# Substitutions in a nanobody against a Rugosimonospora SCP2 domain-containing protein

Target sequence: MPDPTVELFDRLARRGHDPFLEQVRGTVRFDLATDAEILYWSVTIDRGNVRVSRDEGDADCIVHTTKARFDRVATGSANAMAMLLRAEMIVHGDVQLLVMLERLLPGPPGARGPQLALGLR

Starting nanobody, numbered sequentially along the chain: QVQLQESGGGLVQAGGSLRLSCAGSGRTSGLFRMAWFRQAPGKEREFVSSISLETGFAVYRDSVKGRFTIARDNAANAVYLQMNSLKPEDTAVYYCAAKIRNSDFSYWGQGTQVTVSS

Backbone model:
Amino acid sequence: MPDPTVELFDRLARRGHDPFLEQVRGTVRFDLATDAEILYWSVTIDRGNVRVSRDEGDADCIVHTTKARFDRVATGSANAMAMLLRAEMIVHGDVQLLVMLERLLPGPPGARGPQLALGLR
Amino acid sequence: QVQLQESGGGLVQAGGSLRLSCAGSGRTSGLFRMAWFRQAPGKEREFVSSISLETGFAVYRDSVKGRFTIARDNAANAVYLQMNSLKPEDTAVYYCAAKIRNSDFSYWGQGTQVTVSS
Repeated sequence: MPDPTVELFDRLARRGHDPFLEQVRGTVRFDLATDAEILYWSVTIDRGNVRVSRDEGDADCIVHTTKARFDRVATGSANAMAMLLRAEMIVHGDVQLLVMLERLLPGPPGARGPQLALGLR
Repeated sequence: QVQLQESGGGLVQAGGSLRLSCAGSGRTSGLFRMAWFRQAPGKEREFVSSISLETGFAVYRDSVKGRFTIARDNAANAVYLQMNSLKPEDTAVYYCAAKIRNSDFSYWGQGTQVTVSS
């Protein structure tokens, strides 16, 4: 059975340059909990170029959720920003980066309006 | 060069509580996660819980969720495991473990015995 999270990050890695992200620089790390371990995926955006790795290093935005919840995001069955608003994801750091990255995820983009719980800057 | 020392194990009646402590010494500033594992006689060592020293994000095996709570004290270089509603199947030697980024858990304590009587 294919792993939808692996497939999503593979698609992001192949995306290369995105003109809408040219003024974005930073790293979002996804910490995806399973019953026995945490899986790590880092997405680095540098002047529109998107790179993906399994590095556990520092990130500007760290997203905590379960692997099962993220599989639903990866298949388009759930929206990441809606999950954040429902506290199904916990975000540390620069949430704006997650908001900008969300446009590359399957399914409808999350809301971009005033987000008191997101602490947008 | 990290040393881990567990304490707080012992004998307790079913339904009771224990609090395990793990104190780290040496070069602890590079530690990324700390965890508790356990091993009952004749069984393989199994994951119990871990916590990020960076963010406080905690993970639990399903069988202990709601009964066990892991906590960190970065100032004391320590992690704790509060074990409530203990059951005989929780009887094991409990090990503290730690890892740095991009590695497996490579620092291990000596273990502390927890025995839960019926």

None of these binders was made or tested, so every structure and binding effect is a prediction.

## Candidate 1

Problem: The template, meaning the best design so far, is initially the starting nanobody. Would changing its CDR3 arginine 101 to leucine improve predicted binding?

Solution: No, it is a setback, and the template stays. Arg101 forms a salt bridge with target Asp58, hydrogen-bonds to the backbone of target Glu56, and lies against target Glu56 and Gly57. Leucine finds no stable contact and the nanobody docks differently, suggesting that arginine's polar interactions help position it.

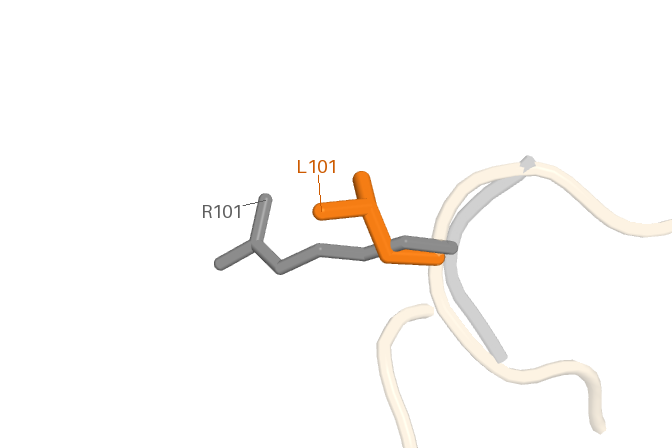
Arginine 101 (gray) to leucine (orange), with the old binder overlaid on the new pose and no target residue (blue in other close-ups) near enough to draw. The close-ups each come from a single predicted structure, whose polar contacts are dashed; the description keeps to bonds found in a majority of the models.

## Candidate 2

Problem: If we change CDR3 isoleucine 100 to arginine, is the binder predicted to hold the target any differently?

Solution: Not really; it holds about as before, and Ile100 stays. Either side chain only grazes target Glu56, so the added positive charge apparently gains no useful partner.

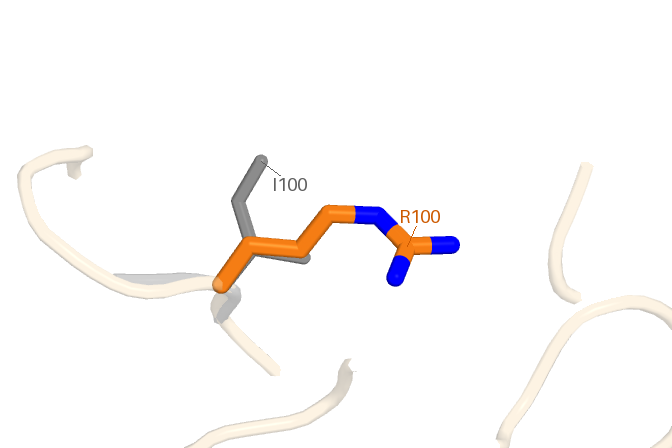
Isoleucine 100 to arginine, with no target residue near enough to draw.

## Candidate 3

Problem: Does changing the binder's isoleucine 100 to glutamate compromise predicted binding?

Solution: No, it roughly matches the template, which is retained. Glutamate also just brushes target Glu56. Hydrophobic, positive and negative side chains fare alike here, so this one probably contributes little.

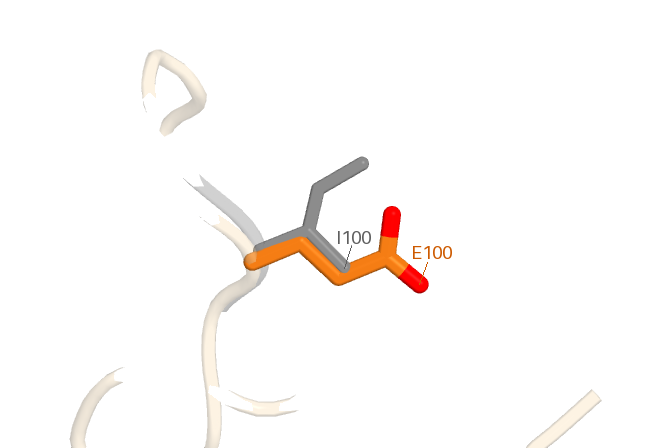
Isoleucine 100 to glutamate, with no target residue in drawing range.

## Candidate 4

Problem: Categorise this set of binder substitutions as affinity-enhancing, affinity-reducing or affinity-neutral: glycine 30 to serine, phenylalanine 57 to tyrosine and serine 103 to arginine.

Solution: It is predicted to be affinity-enhancing, and all three enter the template. In CDR2, Phe57 rests on target Ala33 and His64, whereas Tyr57 rests on His64 and Ile90. The binder's Glu54 gains packing against target Ile62, though it also approaches the like charge of target Asp31.

Before and after, CDR1 position 30 has no stable contact and CDR3 position 103 only skims target Glu56. Altered CDR2 packing is a plausible explanation, but no substitution can be credited alone.

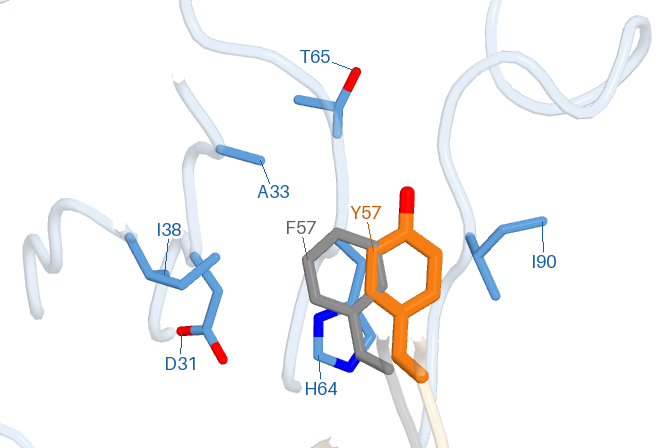
Phenylalanine 57 to tyrosine, among target residues including Ala33, His64 and Ile90.

## Candidate 5

Problem: Is predicted binding diminished by changing arginine 101 to leucine in this new template?

Solution: Yes, greatly, so Arg101 stays. The template still uses it to reach target Asp58 and the Glu56 backbone, and with leucine the binder cannot be placed reliably. This acidic loop seems to favor a charged hydrogen-bond donor, even with target Arg29 nearby.

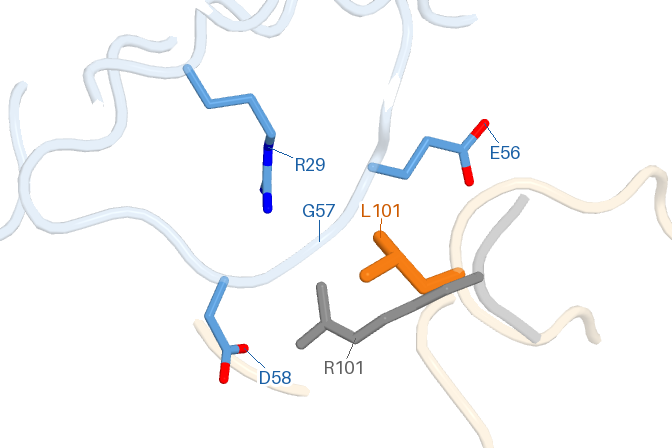
Arginine 101 to leucine, overlaid on the template's pose beside target Arg29, Glu56, Gly57 and Asp58.

## Candidate 6

Problem: What happens to binding if we change CDR3 lysine 99 to histidine?

Solution: Predicted binding gets much weaker, and the template stands. Lys99 forms a salt bridge with target Glu56, while the candidate has no dependable docking. Histidine is shorter and mostly uncharged at neutral pH, so it probably cannot sustain that pairing.

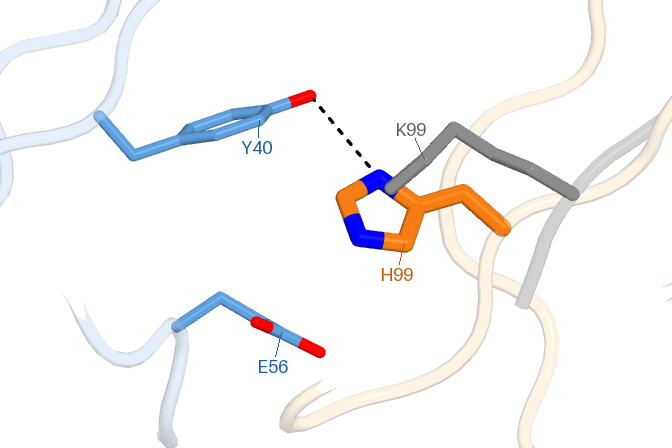
Lysine 99 to histidine, with target Tyr40 and Glu56.

## Candidate 7

Problem: Would changing the template's tyrosine 57 to phenylalanine, isoleucine 100 to methionine and arginine 103 to serine improve predicted binding?

Solution: No, it is a setback, and none is kept. Phe57 still meets target His64 but trades Ile90 for Ile38. The binder's Glu54 loses its packing against target Ile62 and its proximity to Asp31, while positions 100 and 103 remain marginal to target Glu56. This fits a preference for Tyr57, although the accompanying substitutions prevent a firm assignment.

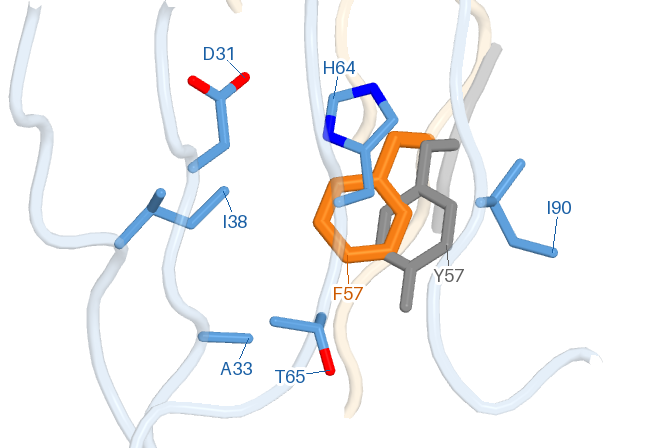
Tyrosine 57 to phenylalanine, among target residues including Ile38, His64 and Ile90.

## Candidate 8

Problem: If we change CDR2 alanine 58 to proline, does the binder hold the target any differently?

Solution: Yes, it is predicted to hold on better, and Pro58 joins the template. Neither residue has a lasting target contact, so contacts do not explain the gain. Proline restricts the backbone and might steady the neighboring Tyr57 and Val59, but that is conjecture.

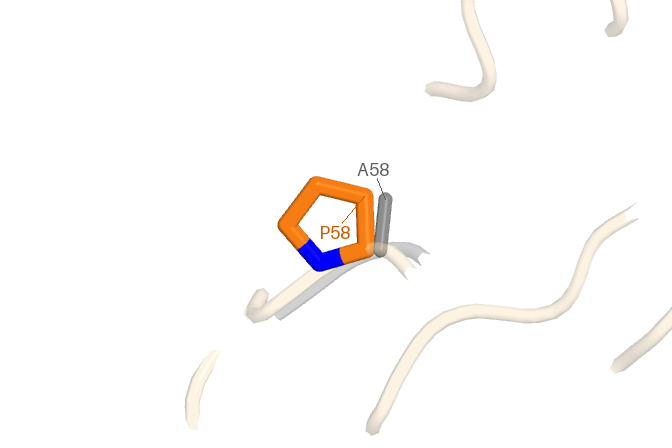
Alanine 58 to proline, with no target residue close enough to show.

## Candidate 9

Problem: Does changing the template's arginine 33 to leucine, glutamate 54 to glutamine and asparagine 102 to tryptophan compromise predicted binding?

Solution: Yes, severely, and the template is unchanged. In CDR1, Arg33 lies against target Ile38 and hydrogen-bonds to Tyr40. Glu54 forms a salt bridge with target Arg29, and Asn102 in CDR3 hydrogen-bonds to target Asp55 and Glu56. The candidate yields no trustworthy pose. Lost polar interactions or tryptophan's bulk could be responsible, but their effects cannot be separated.

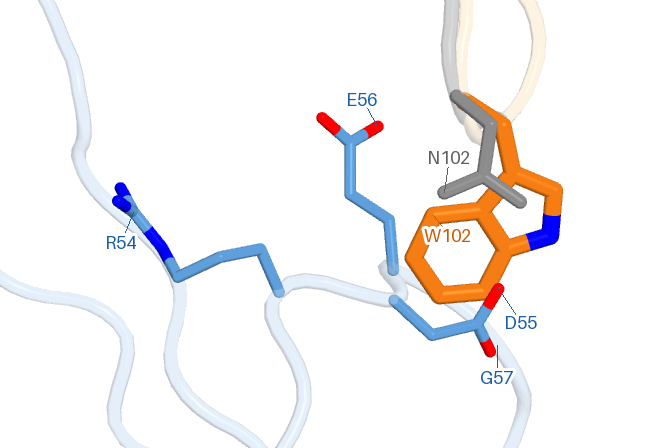
Asparagine 102 to tryptophan, overlaid on the template's pose beside target Arg54, Asp55, Glu56 and Gly57.

## Candidate 10

Problem: Categorise this set of binder substitutions as affinity-enhancing, affinity-reducing or affinity-neutral: arginine 33 to tyrosine, threonine 55 to serine and arginine 101 to glycine.

Solution: It is predicted to be strongly affinity-reducing and is dropped. No reliable complex emerges. In the template, Arg33 meets target Ile38 and Tyr40, Thr55 in CDR2 sits against target Ile62, His64 and His92, and Arg101 grips the acidic loop. Given the leucine results, losing Arg101 might suffice, though the other substitutions may contribute.

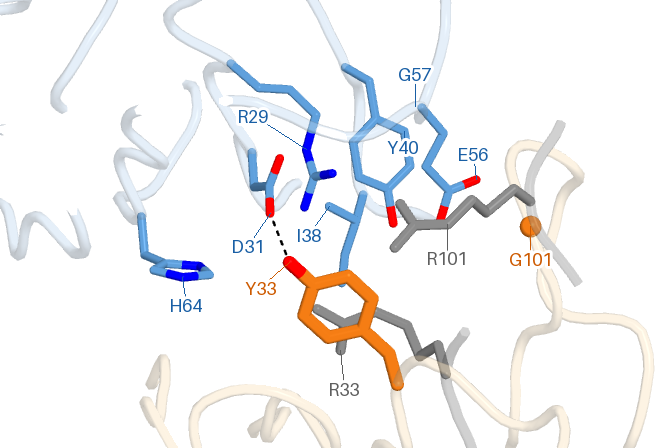
Arginine 33 to tyrosine and arginine 101 to glycine, with target residues including Arg29, Ile38, Tyr40 and Glu56.

## Candidate 11

Problem: Is predicted binding diminished by changing the template's glutamate 54 to valine, threonine 55 to glycine and arginine 101 to histidine?

Solution: Yes, sharply, and none is carried forward. The candidate cannot be docked with confidence. It gives up the side chains that form salt bridges with target Arg29 and Asp58 and a hydrogen bond with target His64, probably loosening CDR2 and CDR3 together.

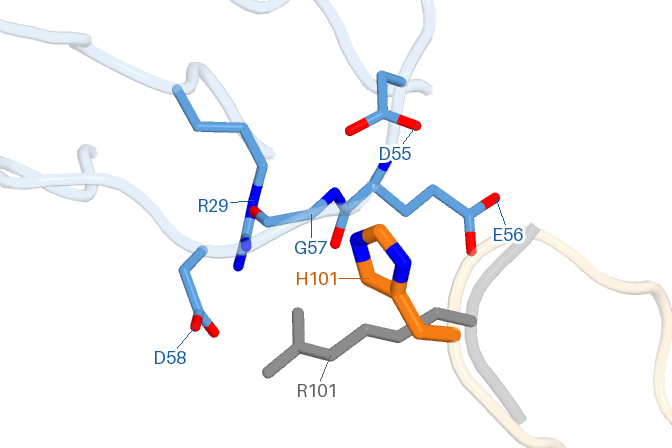
Arginine 101 to histidine, overlaid on the template's pose with target residues including Arg29, Glu56 and Asp58.

## Candidate 12

Problem: What happens to binding if we change the binder's threonine 55 to valine?

Solution: Computed binding gets much weaker, so Thr55 stays. Threonine nestles against target Ile62, His64 and His92 and hydrogen-bonds to His64, whereas valine keeps only the His92 contact. The two are similar in size, with a methyl replacing the hydroxyl, so the hydrogen bond probably helps seat this residue on the target's strands.

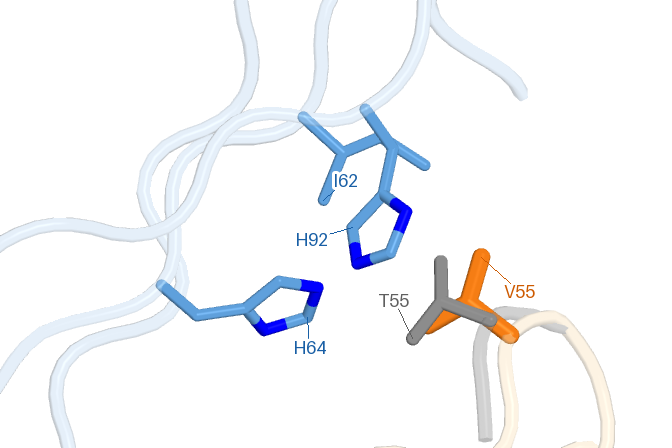
Threonine 55 to valine, with target Ile62, His64 and His92.

## Candidate 13

Problem: Would changing CDR1 phenylalanine 32 to tyrosine improve on the template's predicted binding?

Solution: No, it is a large setback, and Phe32 stays. Phenylalanine fits against target Arg29, Tyr40 and Glu56. Tyrosine keeps the latter two contacts and adds hydrogen bonds to both, but loses Arg29. Accommodating the hydroxyl may shift the ring, at a cost the new bonds do not repay.

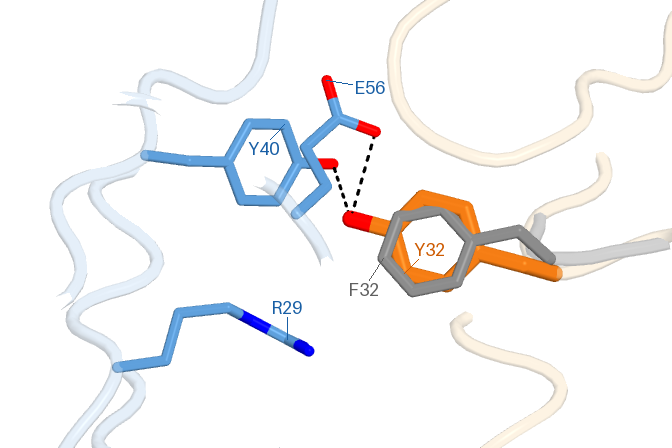
Phenylalanine 32 to tyrosine, with target Arg29, Tyr40 and Glu56.

## Candidate 14

Problem: If we change the binder's phenylalanine 32 to histidine, does it hold the target any differently?

Solution: Yes, it is predicted to lose much of its hold, and the template stands. The smaller ring scarcely reaches target Arg29, Tyr40 and Glu56, against which phenylalanine sits. Together with the tyrosine result, this suggests a site suited to a nonpolar ring of phenylalanine's size.

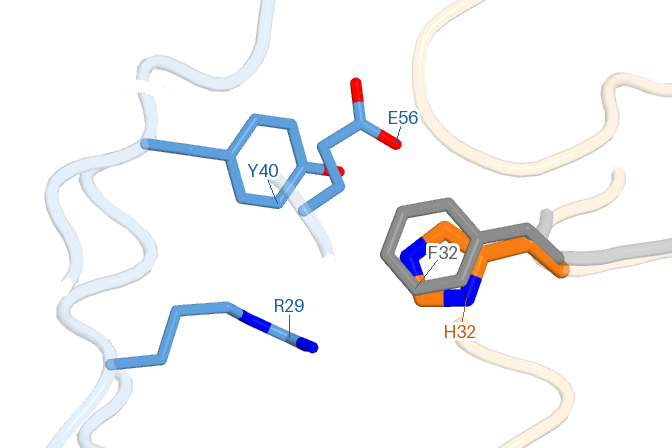
Phenylalanine 32 to histidine, with target Arg29, Tyr40 and Glu56.

## Candidate 15

Problem: Does changing CDR1 arginine 33 to asparagine compromise predicted binding?

Solution: No, it is an improvement, and Asn33 enters the template. Asparagine gives up arginine's contact with target Ile38 but preserves a hydrogen bond to target Tyr40. Meanwhile, the binder's framework Arg61 gains contact with target Asp35. A compact polar side chain may let the nanobody settle more favorably while still satisfying Tyr40.

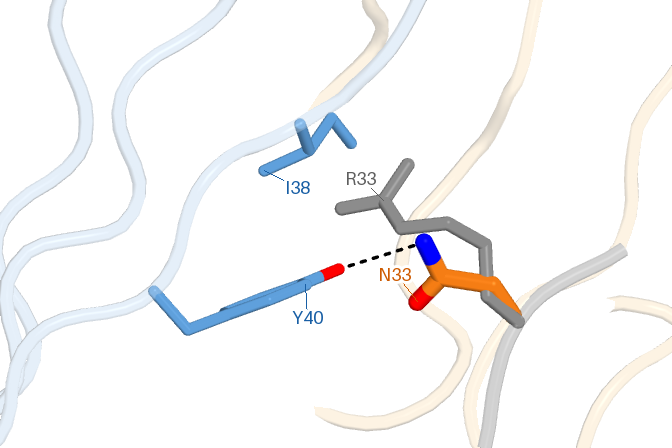
Arginine 33 to asparagine, with target Ile38 and Tyr40.

## Candidate 16

Problem: Categorise this set of binder substitutions as affinity-enhancing, affinity-reducing or affinity-neutral: phenylalanine 32 to leucine, asparagine 33 to leucine and serine 50 to isoleucine.

Solution: It is predicted to be strongly affinity-reducing and is discarded. No convincing pose is found. The leucines remove the ring that meets target Arg29, Tyr40 and Glu56 and the amide that bonds to Tyr40. Isoleucine adds bulk in CDR2, where Ser50 only grazes target Ile38. Any of these could contribute.

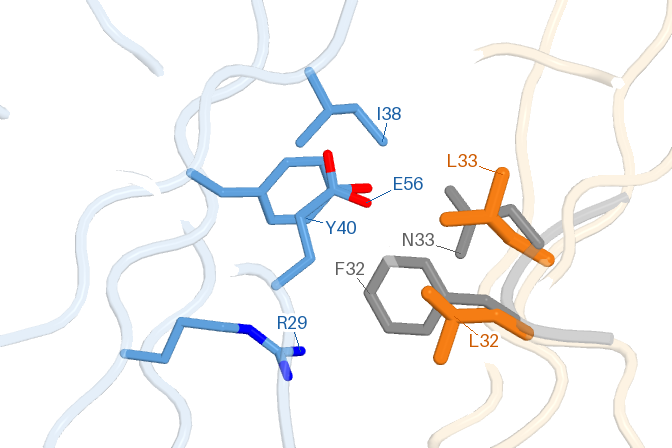
Phenylalanine 32 to leucine and asparagine 33 to leucine, overlaid on the template's pose beside target Arg29, Ile38, Tyr40 and Glu56.

## What this target wants from a binder

Candidate 15 is the best design, with far better predicted binding than the start. It carries glycine 30 to serine, arginine 33 to asparagine, phenylalanine 57 to tyrosine, alanine 58 to proline and serine 103 to arginine.

Final sequence: QVQLQESGGGLVQAGGSLRLSCAGSGRTSSLFNMAWFRQAPGKEREFVSSISLETGYPVYRDSVKGRFTIARDNAANAVYLQMNSLKPEDTAVYYCAAKIRNRDFSYWGQGTQVTVSS

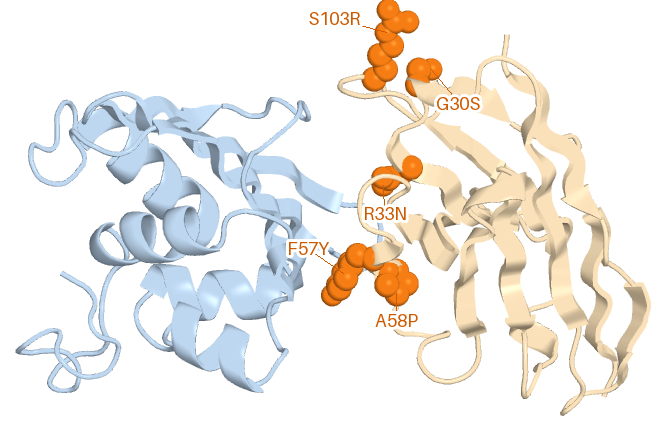
The final complex, with the target pale blue, the binder pale orange and side chains that differ from the start as orange spheres.

At the target's acidic loop, the predictions favor positive charges and hydrogen bonds from CDR3: Lys99 for target Glu56, Arg101 for target Asp58 and the Glu56 backbone, and Asn102 for target Asp55 and Glu56.

Along the target's strands, they favor a nonpolar ring at binder position 32, a compact amide at 33 for target Tyr40, and threonine at 55 for target His64, with proline nearby at 58. The best model also pairs Glu54 with target Arg29 and sets Tyr57 against target His64 and Ile90, though these two, like Asn102, are never varied alone. Further contacts come from positions never varied: Phe47 meets target Ala36, Val59 meets target Ala33 and Ile38, and Arg61 and Asp62 engage target Asp35.

The predictions argue against removing the binder's charge at 99 or 101, losing the hydroxyl at 55, or making the ring at 32 more polar. Position 100 tolerates either charge, with no expected gain.